# Fitting a nanobody to a helical face of EngB

The surface this nanobody covers is a mostly helical patch of the probable GTP-binding protein EngB from Lactiplantibacillus plantarum. Tryptophans and tyrosines lie among polar and acidic side chains, with loops alongside.

Target sequence: MEVHNVELVMSAVAPSQYPTTGFPEIGLAGRSNVGKSSLINVLINRNSYARTSSQPGKTQTLNFYKVEDQLYFVDVPGYGYAKVSKKEREKWGQMIETYLTSRETLRGVVILVDARHAPTKDDVAMYEWMRYYEMPLLVVATKSDKIPRGKWNKQESLIKKTLNFQAEDDFIAFSAKTKEGKDAVWQWIEAHTVGGN

Starting nanobody (VHH, 122 residues): QVQLQESGGGLVQAGGSLRLSCAASGTIYIIVAAGWYRQAPGKERELVAGIRPRGSTNYADSVKGRFTISRDNAKNTVYLQMNSLKPEDTAVYYCAVEDGSLGPGLTLEPYWGQGTQVTVSS

In silico complex, binder last:
């Protein structure tokens, strides 16, 4: 998709704050600093429009980016478990659980993992959590430019094995630096949103 | 920590209707999945109706078109509407509920009710 119009419309913590347009939504989830804001910015052809807070203790919100008056990217706050209180983790979980359970316009979730490493326990738990909701899932391995091409098959296999990756889900290598995978990610998003309308 | 209370069972004539309710109390946050099971004397417990986390439903072939499962998270309650009841529907009916685990590292084991008797006379 060629993107000319994008707007941050809503920061939401509860269903009463969600958009009412009826447009389809794609959730974007990942650990703090995995490259989620870079992916969003590459997809919308911007340098620094999307910002994701990674700091513990900040209010966690779902951020809705309206794209081309056709769909939303839903920025899910990063899940960094080591530095937040139990109460904050529970509030984060409640916000996400309510969204996943109640939101009919949510059409799929992109889970970002860092291609340089095996997925963390948090990445695996997130993947299993989204699988439970029976969502269309795309795993995006970020920072793919850091992996020598001759080592890619081994790294992809490590990532998939660690996640217990399911054959019905999708996997794309992505680099914000080279823009590798941009068109493939857009094709997946369009197949689950625009094409389904 | 979650307690389930079934109600709405009883004796009914064939062709009649009943509505079962399963109210969740205690530390429940949100009903993400639920099911109704039944067990007739001398038989194995079987799934009758289920509702999946995003609201899709499934039914045993023997009840499809006659029974409807629903949930109301404002009341923390699951329902089974049972129409066109037959004597073979006679059983103890059990509610099962999966509470949201509130994040990664899911707790997927259901909570179970004590059961409510449904008896359909011919």
């Amino acid at each position: 998709m060629e993107v000319h119009n994008v707007e941050l419309v809503m920061s939401a913590v509860a269903p009463s704050q969600y958009p009412t347009t009826g447009f389809p939504e794609i959730g974007l989830a990942g650990r703090s600093n995995v490259g989620k804001s870079s992916l969003i910015n590459v997809l919308i052809n911007r340098n620094s429009y999307a910002r994701t807070s990674s700091q513990p203790g900040k209010t966690q919100t779902l951020n809705f980016y309206k794209v081309e008056d056709q769909l939303y990217f839903v920025d899910v706050p990063g899940y960094g478990y080591a530095k937040v209180s139990k109460k904050e983790r529970e509030k984060w979980g409640q916000m996400i659980e309510t969204y996943l359970t109640s939101r009919e316009t949510l059409r799929g979730v992109v889970i970002l993992v860092d291609a340089r490493h095996a997925p963390t326990k948090d990445d695996v738990a997130m993947y299993e959590w989204m699988r439970y909701y029976e969502m269309p899932l795309l795993v995006v391995a970020t920072k793919s430019d850091k992996i020598p091409r001759g080592k890619w098959n081994k790294q992809e296999s490590l990532i998939k094995k660690t996640l217990n990756f399911q054959a019905e889900d999708d996997f794309i290598a992505f680099s914000a630096k080279t823009k590798e995978g941009k068109d493939a990610v857009w094709q997946w998003i369009e197949a689950h949103t625009v094409g389904g309308n | 920590q979650v307690q389930l209370q079934e109600s709405g069972g009883g004796l009914v004539q064939a062709g009649g209707s009943l509505r079962l309710s399963c109210a969740a109390s205690g530390t429940i946050y949100i009903i993400v999945a639920a099911g109704w099971y039944r067990q007739a004397p001398g038989k194995e417990r079987e799934l009758v109706a289920g509702i999946r986390p995003r609201g899709s439903t499934n039914y045993a072939d023997s009840v499809k078109g006659r029974f409807t499962i629903s949930r109301d998270n404002a009341k923390n309650t699951v329902y089974l509407q049972m129409n066109s009841l037959k004597p073979e529907d006679t059983a103890v009916y059990y509610c099962a509920v999966e509470d949201g685990s509130l994040g990664p590292g899911l707790t997927l084991e259901p909570y179970w009710g004590q059961g409510t008797q449904v008896t359909v006379s011919s």

Nothing here is measured in an experiment: structures and binding effects alike are computational predictions. Residues are numbered sequentially along each chain, not by an antibody scheme, and every mutation is in the binder.

All three binding loops (CDRs) meet EngB at the start. CDR1 lies along target Q94 to T101, CDR2 sits by target Y132 to M135 and the loop around R103, and CDR3 reaches target W92, W129 and Y132.

## CDR1 and CDR2 at the target's tyrosine pair

Q: How does V32L, in CDR1, compare with the starting design?

A: It probably outperforms it, and becomes the best design so far. Valine rests against target E97 and Y132, whereas leucine meets both Y132 and Y133. Its extra carbon plausibly lets it cover more of these neighbouring aromatic rings.

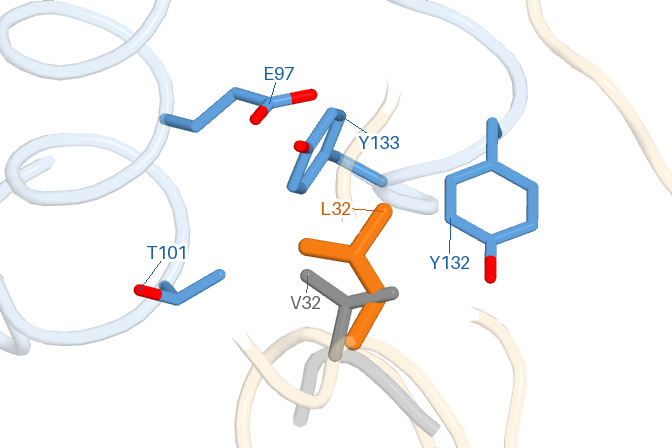
V32L beside target E97, T101, Y132 and Y133, with the old side chain gray, the new one orange and target residues blue. In every panel, a dashed line is a polar contact in that particular model; the text goes by what most predictions agree on, which may be fewer bonds.

Q: Should I prioritize P53M, in CDR2, when choosing which binders to make?

A: No, predicted binding falls sharply. Proline nestles against target Y132 and Y133, while the methionine mutant cannot be placed reliably on EngB. There are no new contacts to read, but proline's compact ring may both fit the site and hold the loop in shape.

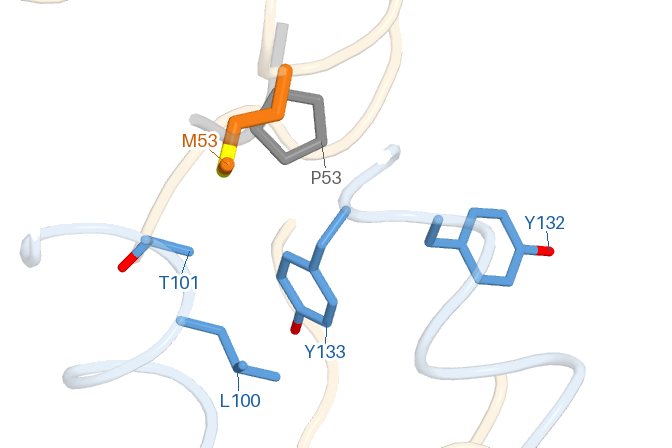
P53M with target L100, T101, Y132 and Y133.

## Along the helix carrying target E97

Q: Does Y29H+G100A render the binder less effective?

A: Yes, it is predicted to be less effective, and the pair is dropped. In CDR1, Y29 only grazes target E90 in the current model, while histidine contacts Q94 and hydrogen-bonds to T98. In CDR3, alanine presses closer to target E97 than glycine does. However, binder S101 and L102 lose their hydrogen bonds to that glutamate, and L102 leaves target Q94. This mutant alone cannot show which mutation is responsible.

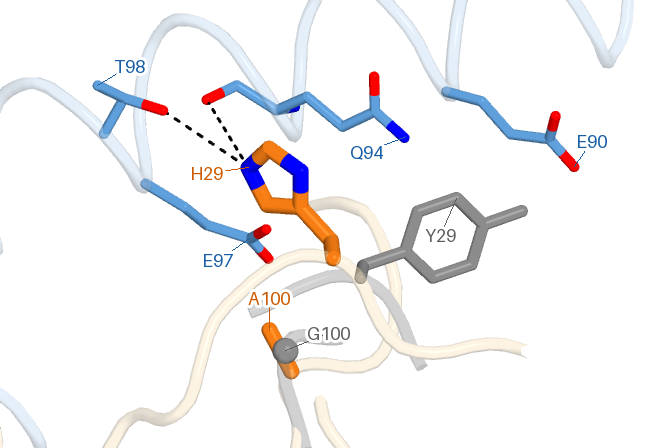
Y29H+G100A with target E90, Q94, E97 and T98.

Q: Is G100A alone predicted to bind less well than the best design so far?

A: Yes, weaker binding is predicted. Glycine and alanine both just brush target E97, and binder I30 and R54 even gain contacts with target E97 and L106, respectively. The contacts do not explain the loss; CDR3 may need glycine's backbone freedom.

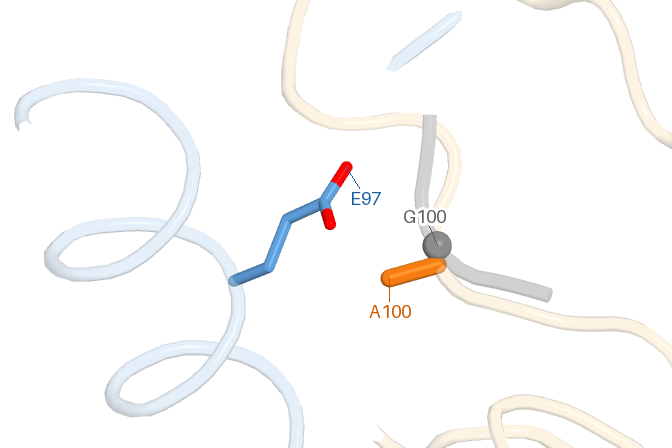
G100A next to target E97.

Q: Is the CDR3 mutant S101D a poorer binder in the models?

A: Yes, it is predicted to be poorer. Serine hydrogen-bonds to target E97 through both backbone and side chain, and aspartate keeps only the backbone bond. Replacing a hydroxyl donor with a negative charge beside a glutamate is the likely cost.

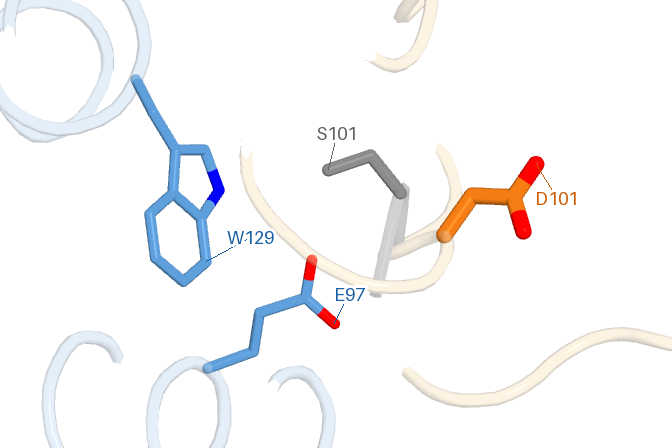
S101D with target E97 and W129.

## CDR3 and the aromatic patch around target W129

Q: How does D99K+L106F, both in CDR3, compare with the best design so far?

A: It probably does better, and both mutations are carried forward. Binder position 99 has no lasting contact with EngB as either residue. At binder position 106, phenylalanine lies against target W129 and Y132 as leucine does, perhaps matching their rings better. Binder Y29 also gains a hydrogen bond to target E97. This comparison cannot divide the credit.

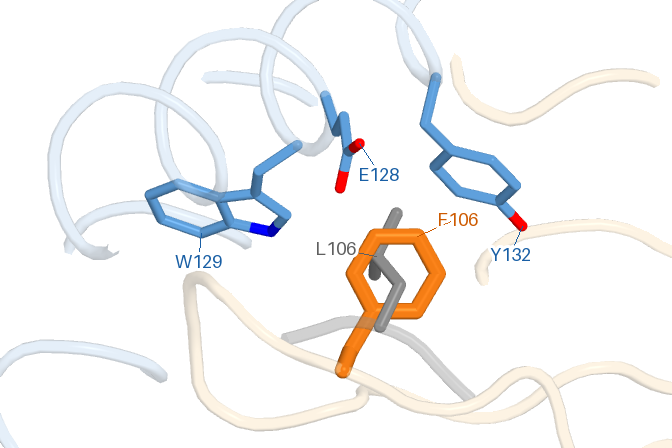
L106F with target E128, W129 and Y132.

Q: Should I prioritize Y29H+L108V?

A: Yes, predicted binding rises, and both join the best design so far. Histidine keeps tyrosine's contact with target Q94 but hydrogen-bonds to T98 instead of E97. In CDR3, valine settles against target Y132, which leucine only skims. Binder L102 moves from target E90 to W92 and W129, and binder I30 gains contact with target E97, while binder S101 loses its bonds there. Better nonpolar packing may outweigh those bonds, though neither mutation is tested alone.

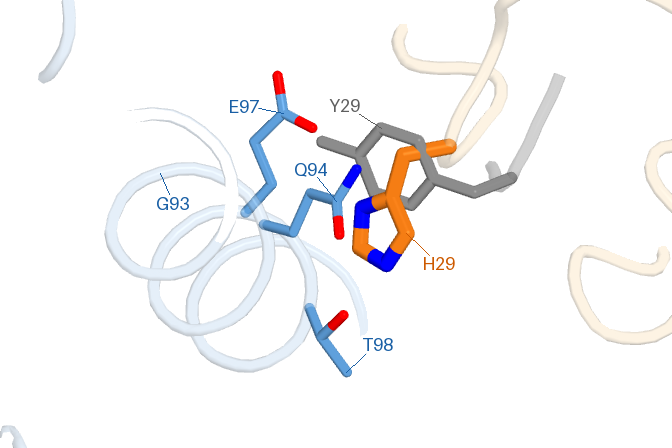
Y29H with target G93, Q94, E97 and T98.

Q: Does L102F, in CDR3, render the binder less effective?

A: No, it is predicted to be about equally effective, so leucine stays. Phenylalanine keeps the contact with target W129 and trades W92 for G93 and E97, while the backbone of binder A33 gains a hydrogen bond to target Y132. Gains and losses appear to cancel.

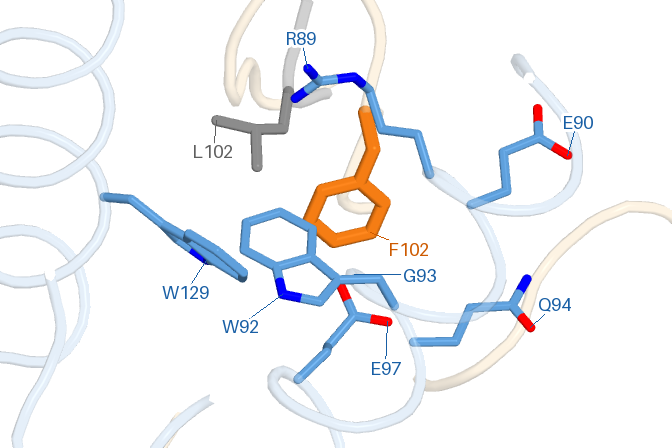
L102F among target W92, G93, E97 and W129.

Q: Would R52D+L102F be expected to bind less well?

A: Yes, weaker binding is expected. In CDR2, R52 forms a salt bridge with target E134, and aspartate puts a like charge there instead. Phenylalanine again leaves target W92, touching G93 and W129. Since L102F alone changes little, the charge reversal is the probable cause.

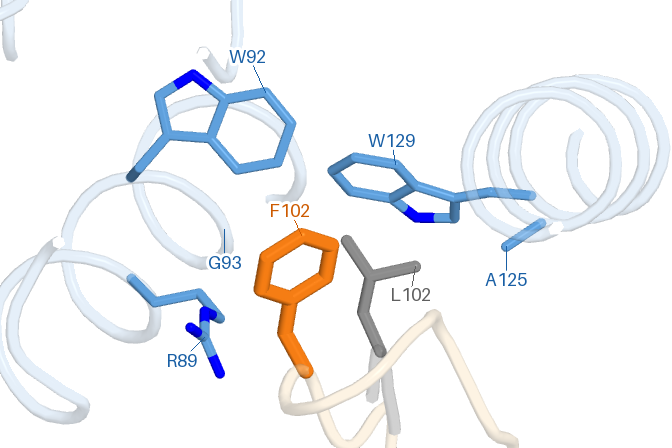
L102F with target R89, W92, G93, A125 and W129.

## CDR2 and CDR1 around target Y133

Q: Is the P53V+G100A mutant predicted to be a poorer binder?

A: Yes, a far poorer one in the prediction. Valine touches target T101 and Y133, losing proline's contact with Y132, and alanine meets target W129 where glycine brushes E97. Binder R54 loses its bond to the backbone of target L106, and binder L102 and F106 come away from target W92 and Y132, respectively. New contacts with target E134 evidently do not compensate. G100A is unfavorable alone in an earlier design, so valine's share is uncertain.

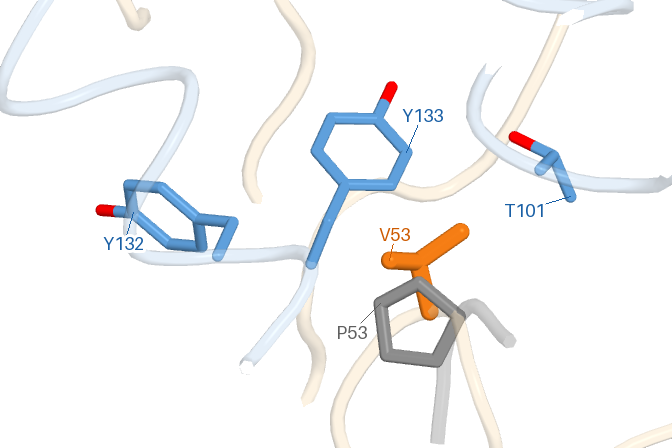
P53V with target T101, Y132 and Y133.

Q: How does L32F+R54Y compare with the best design so far?

A: It probably underperforms by a wide margin. Binder L32 contacts target E97, Y132 and Y133. Binder R54 hydrogen-bonds to the backbone of target L100, R103 and L106 while lying against Y133 and M135. The mutant has no trustworthy binding arrangement. Tyrosine is unlikely to reproduce arginine's spread of hydrogen bonds, and phenylalanine may crowd its site, but these effects are not separated.

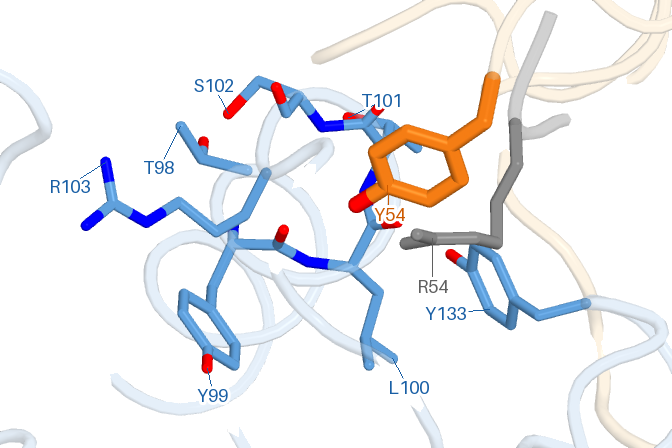
R54Y, with the mutant laid onto the earlier design's pose, near target L100, T101, R103 and Y133.

Q: Should I prioritize P53V+G105W?

A: No, computed binding falls steeply. Valine again exchanges target Y132 for T101. In CDR3, glycine hardly reaches target A125, whereas tryptophan contacts Y79, R89 and W92. The nanobody shifts, gaining bonds to target E97 and E134, but binder R54 loses its bonds to the target backbone at R103 and L106, and binder E98 loses its bond to target Y132. Either mutation could be displacing these anchors.

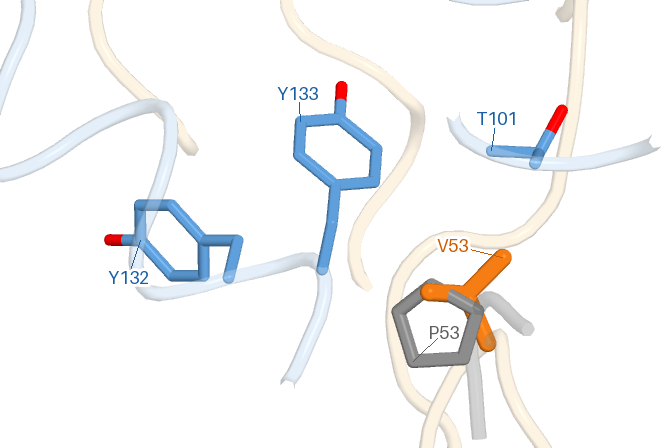
P53V beside target T101, Y132 and Y133.

Q: Does L32I render the binder less effective?

A: Yes, it is modelled as less effective. Isoleucine keeps target Y132 and Y133 but touches T101 in place of E97. The two side chains are the same size, so shape seems to matter: branching next to the backbone may fit less comfortably.

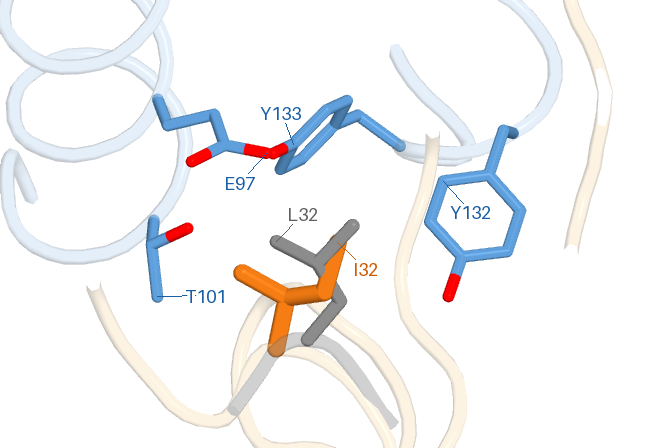
L32I with target E97, T101, Y132 and Y133.

Q: Would L32W be expected to bind less well?

A: Yes, much weaker binding is predicted. Of leucine's target partners, tryptophan retains only Y132, giving up E97 and Y133. Its broad double ring is probably too bulky to sit between them.

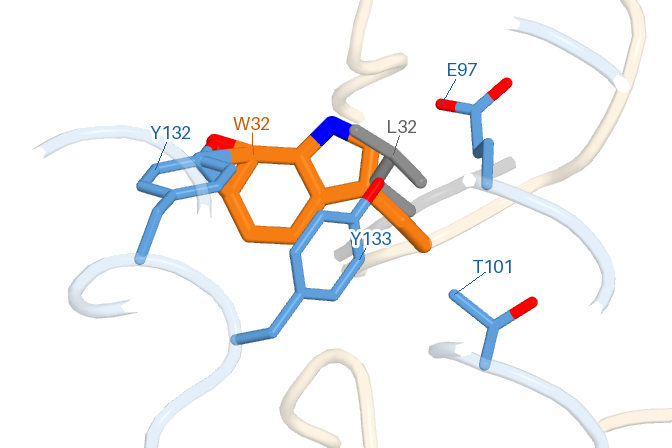
L32W with target E97, T101, Y132 and Y133.

Q: Is the L32T+R54K mutant modelled as a poorer binder?

A: Yes, it is predicted to be far poorer. Threonine keeps both target tyrosines and hydrogen-bonds to Y132, but leaves E97. Lysine retains only arginine's bond to the target L100 backbone and its contact with M135. Binder L102 and F106 also lose their packing against the target tryptophans. Positive charge alone may be no substitute for arginine's several donors, although threonine could share the blame.

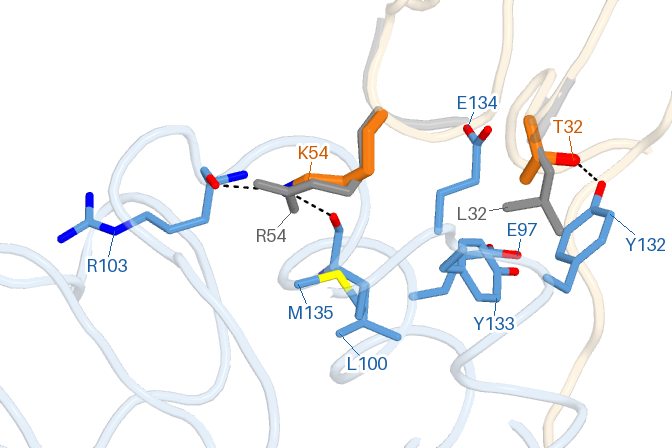
L32T+R54K with target E97, L100, R103, Y132, Y133 and M135.

## CDR3 and the target stretch from W129 to E134

Q: How does E98L, in CDR3, compare with the best design so far?

A: It probably does far worse. Glutamate hydrogen-bonds to target Y132, and the leucine mutant yields no dependable model of the complex. Leucine's side chain cannot accept that bond, which suggests that this polar contact helps position the binder.

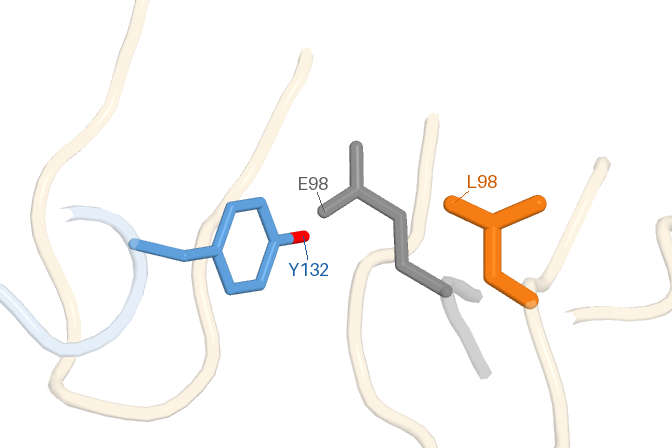
E98L next to target Y132.

Q: Should I prioritize F106L, which restores the binder's original leucine?

A: No, predicted binding falls. Phenylalanine lies against target W129 and Y132, while leucine now makes no consistent contact. Binder L102 also slips from target W92 and W129 to E90, although binder S101 gains hydrogen bonds. With binder K99 still present, this reversal supports a contribution from the aromatic ring itself.

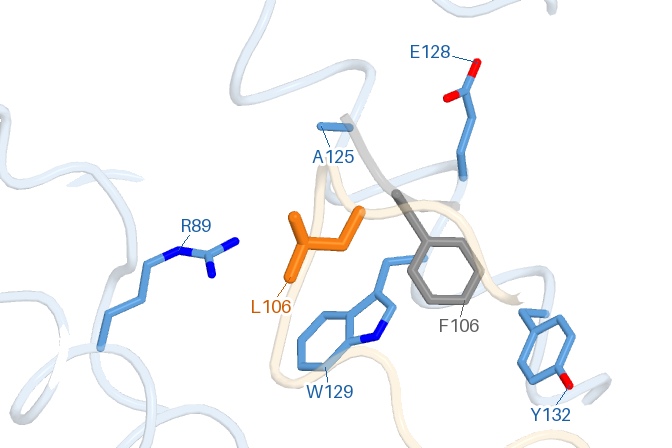
F106L with target A125, E128, W129 and Y132.

Q: Does R52H+L102Q render the binder less effective?

A: Yes, it is expected to be less effective. Histidine contacts target Y133 and E134, but offers E134 a hydrogen bond in place of arginine's salt bridge. Glutamine leaves leucine's target partners W92 and W129 for Q94, and its backbone bonds to E97. Lost charge pairing, lost nonpolar packing or both could account for the decline.

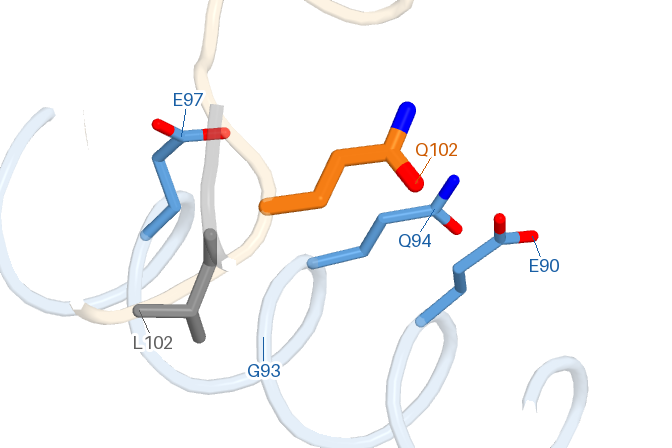
L102Q, with the old binder laid onto the new pose, near target E90, G93, Q94 and E97.

## The whole interface

The best design overall carries Y29H+V32L+D99K+L106F+L108V. It is predicted to bind far better than the starting nanobody, and its interface is modelled with confidence.

Final sequence: QVQLQESGGGLVQAGGSLRLSCAASGTIHIILAAGWYRQAPGKERELVAGIRPRGSTNYADSVKGRFTISRDNAKNTVYLQMNSLKPEDTAVYYCAVEKGSLGPGFTVEPYWGQGTQVTVSS

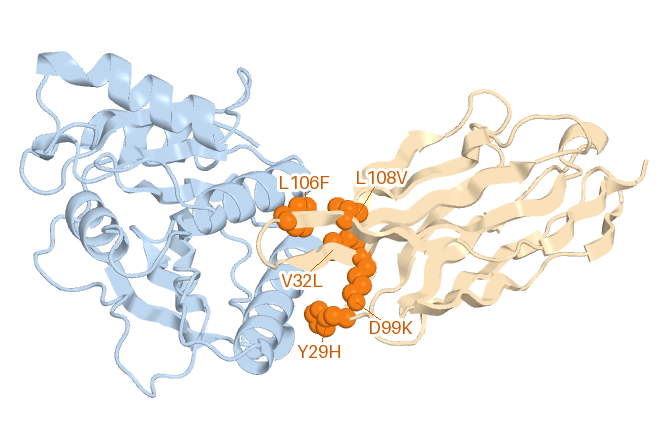
The final complex, with the target pale blue, the binder pale orange and side chains that differ from the start as orange spheres.

The predictions favor a binder that fits closely around target Y132 and Y133. At binder position 32, leucine does better than valine, isoleucine or tryptophan. Binder P53 packs against the same rings, and binder R54 bonds to the nearby target backbone. Every mutant replacing either fares far worse, though R54 is never changed alone. The models also favor binder E98 as a hydrogen-bond partner for target Y132, and a positive binder R52 opposite target E134.

In CDR3, they favor an aromatic F106 against target W129 and Y132, leucine or phenylalanine at binder position 102 against target W129, and glycine at binder position 100. Binder H29 and V108 are supported only as a pair, and K99 has no demonstrated role of its own.

The predictions argue against acidic side chains at binder positions 52 and 101, which face target glutamates, against a bulky ring at position 32, and against gaining new contacts at the expense of the hydrogen bonds made by binder R54 and E98.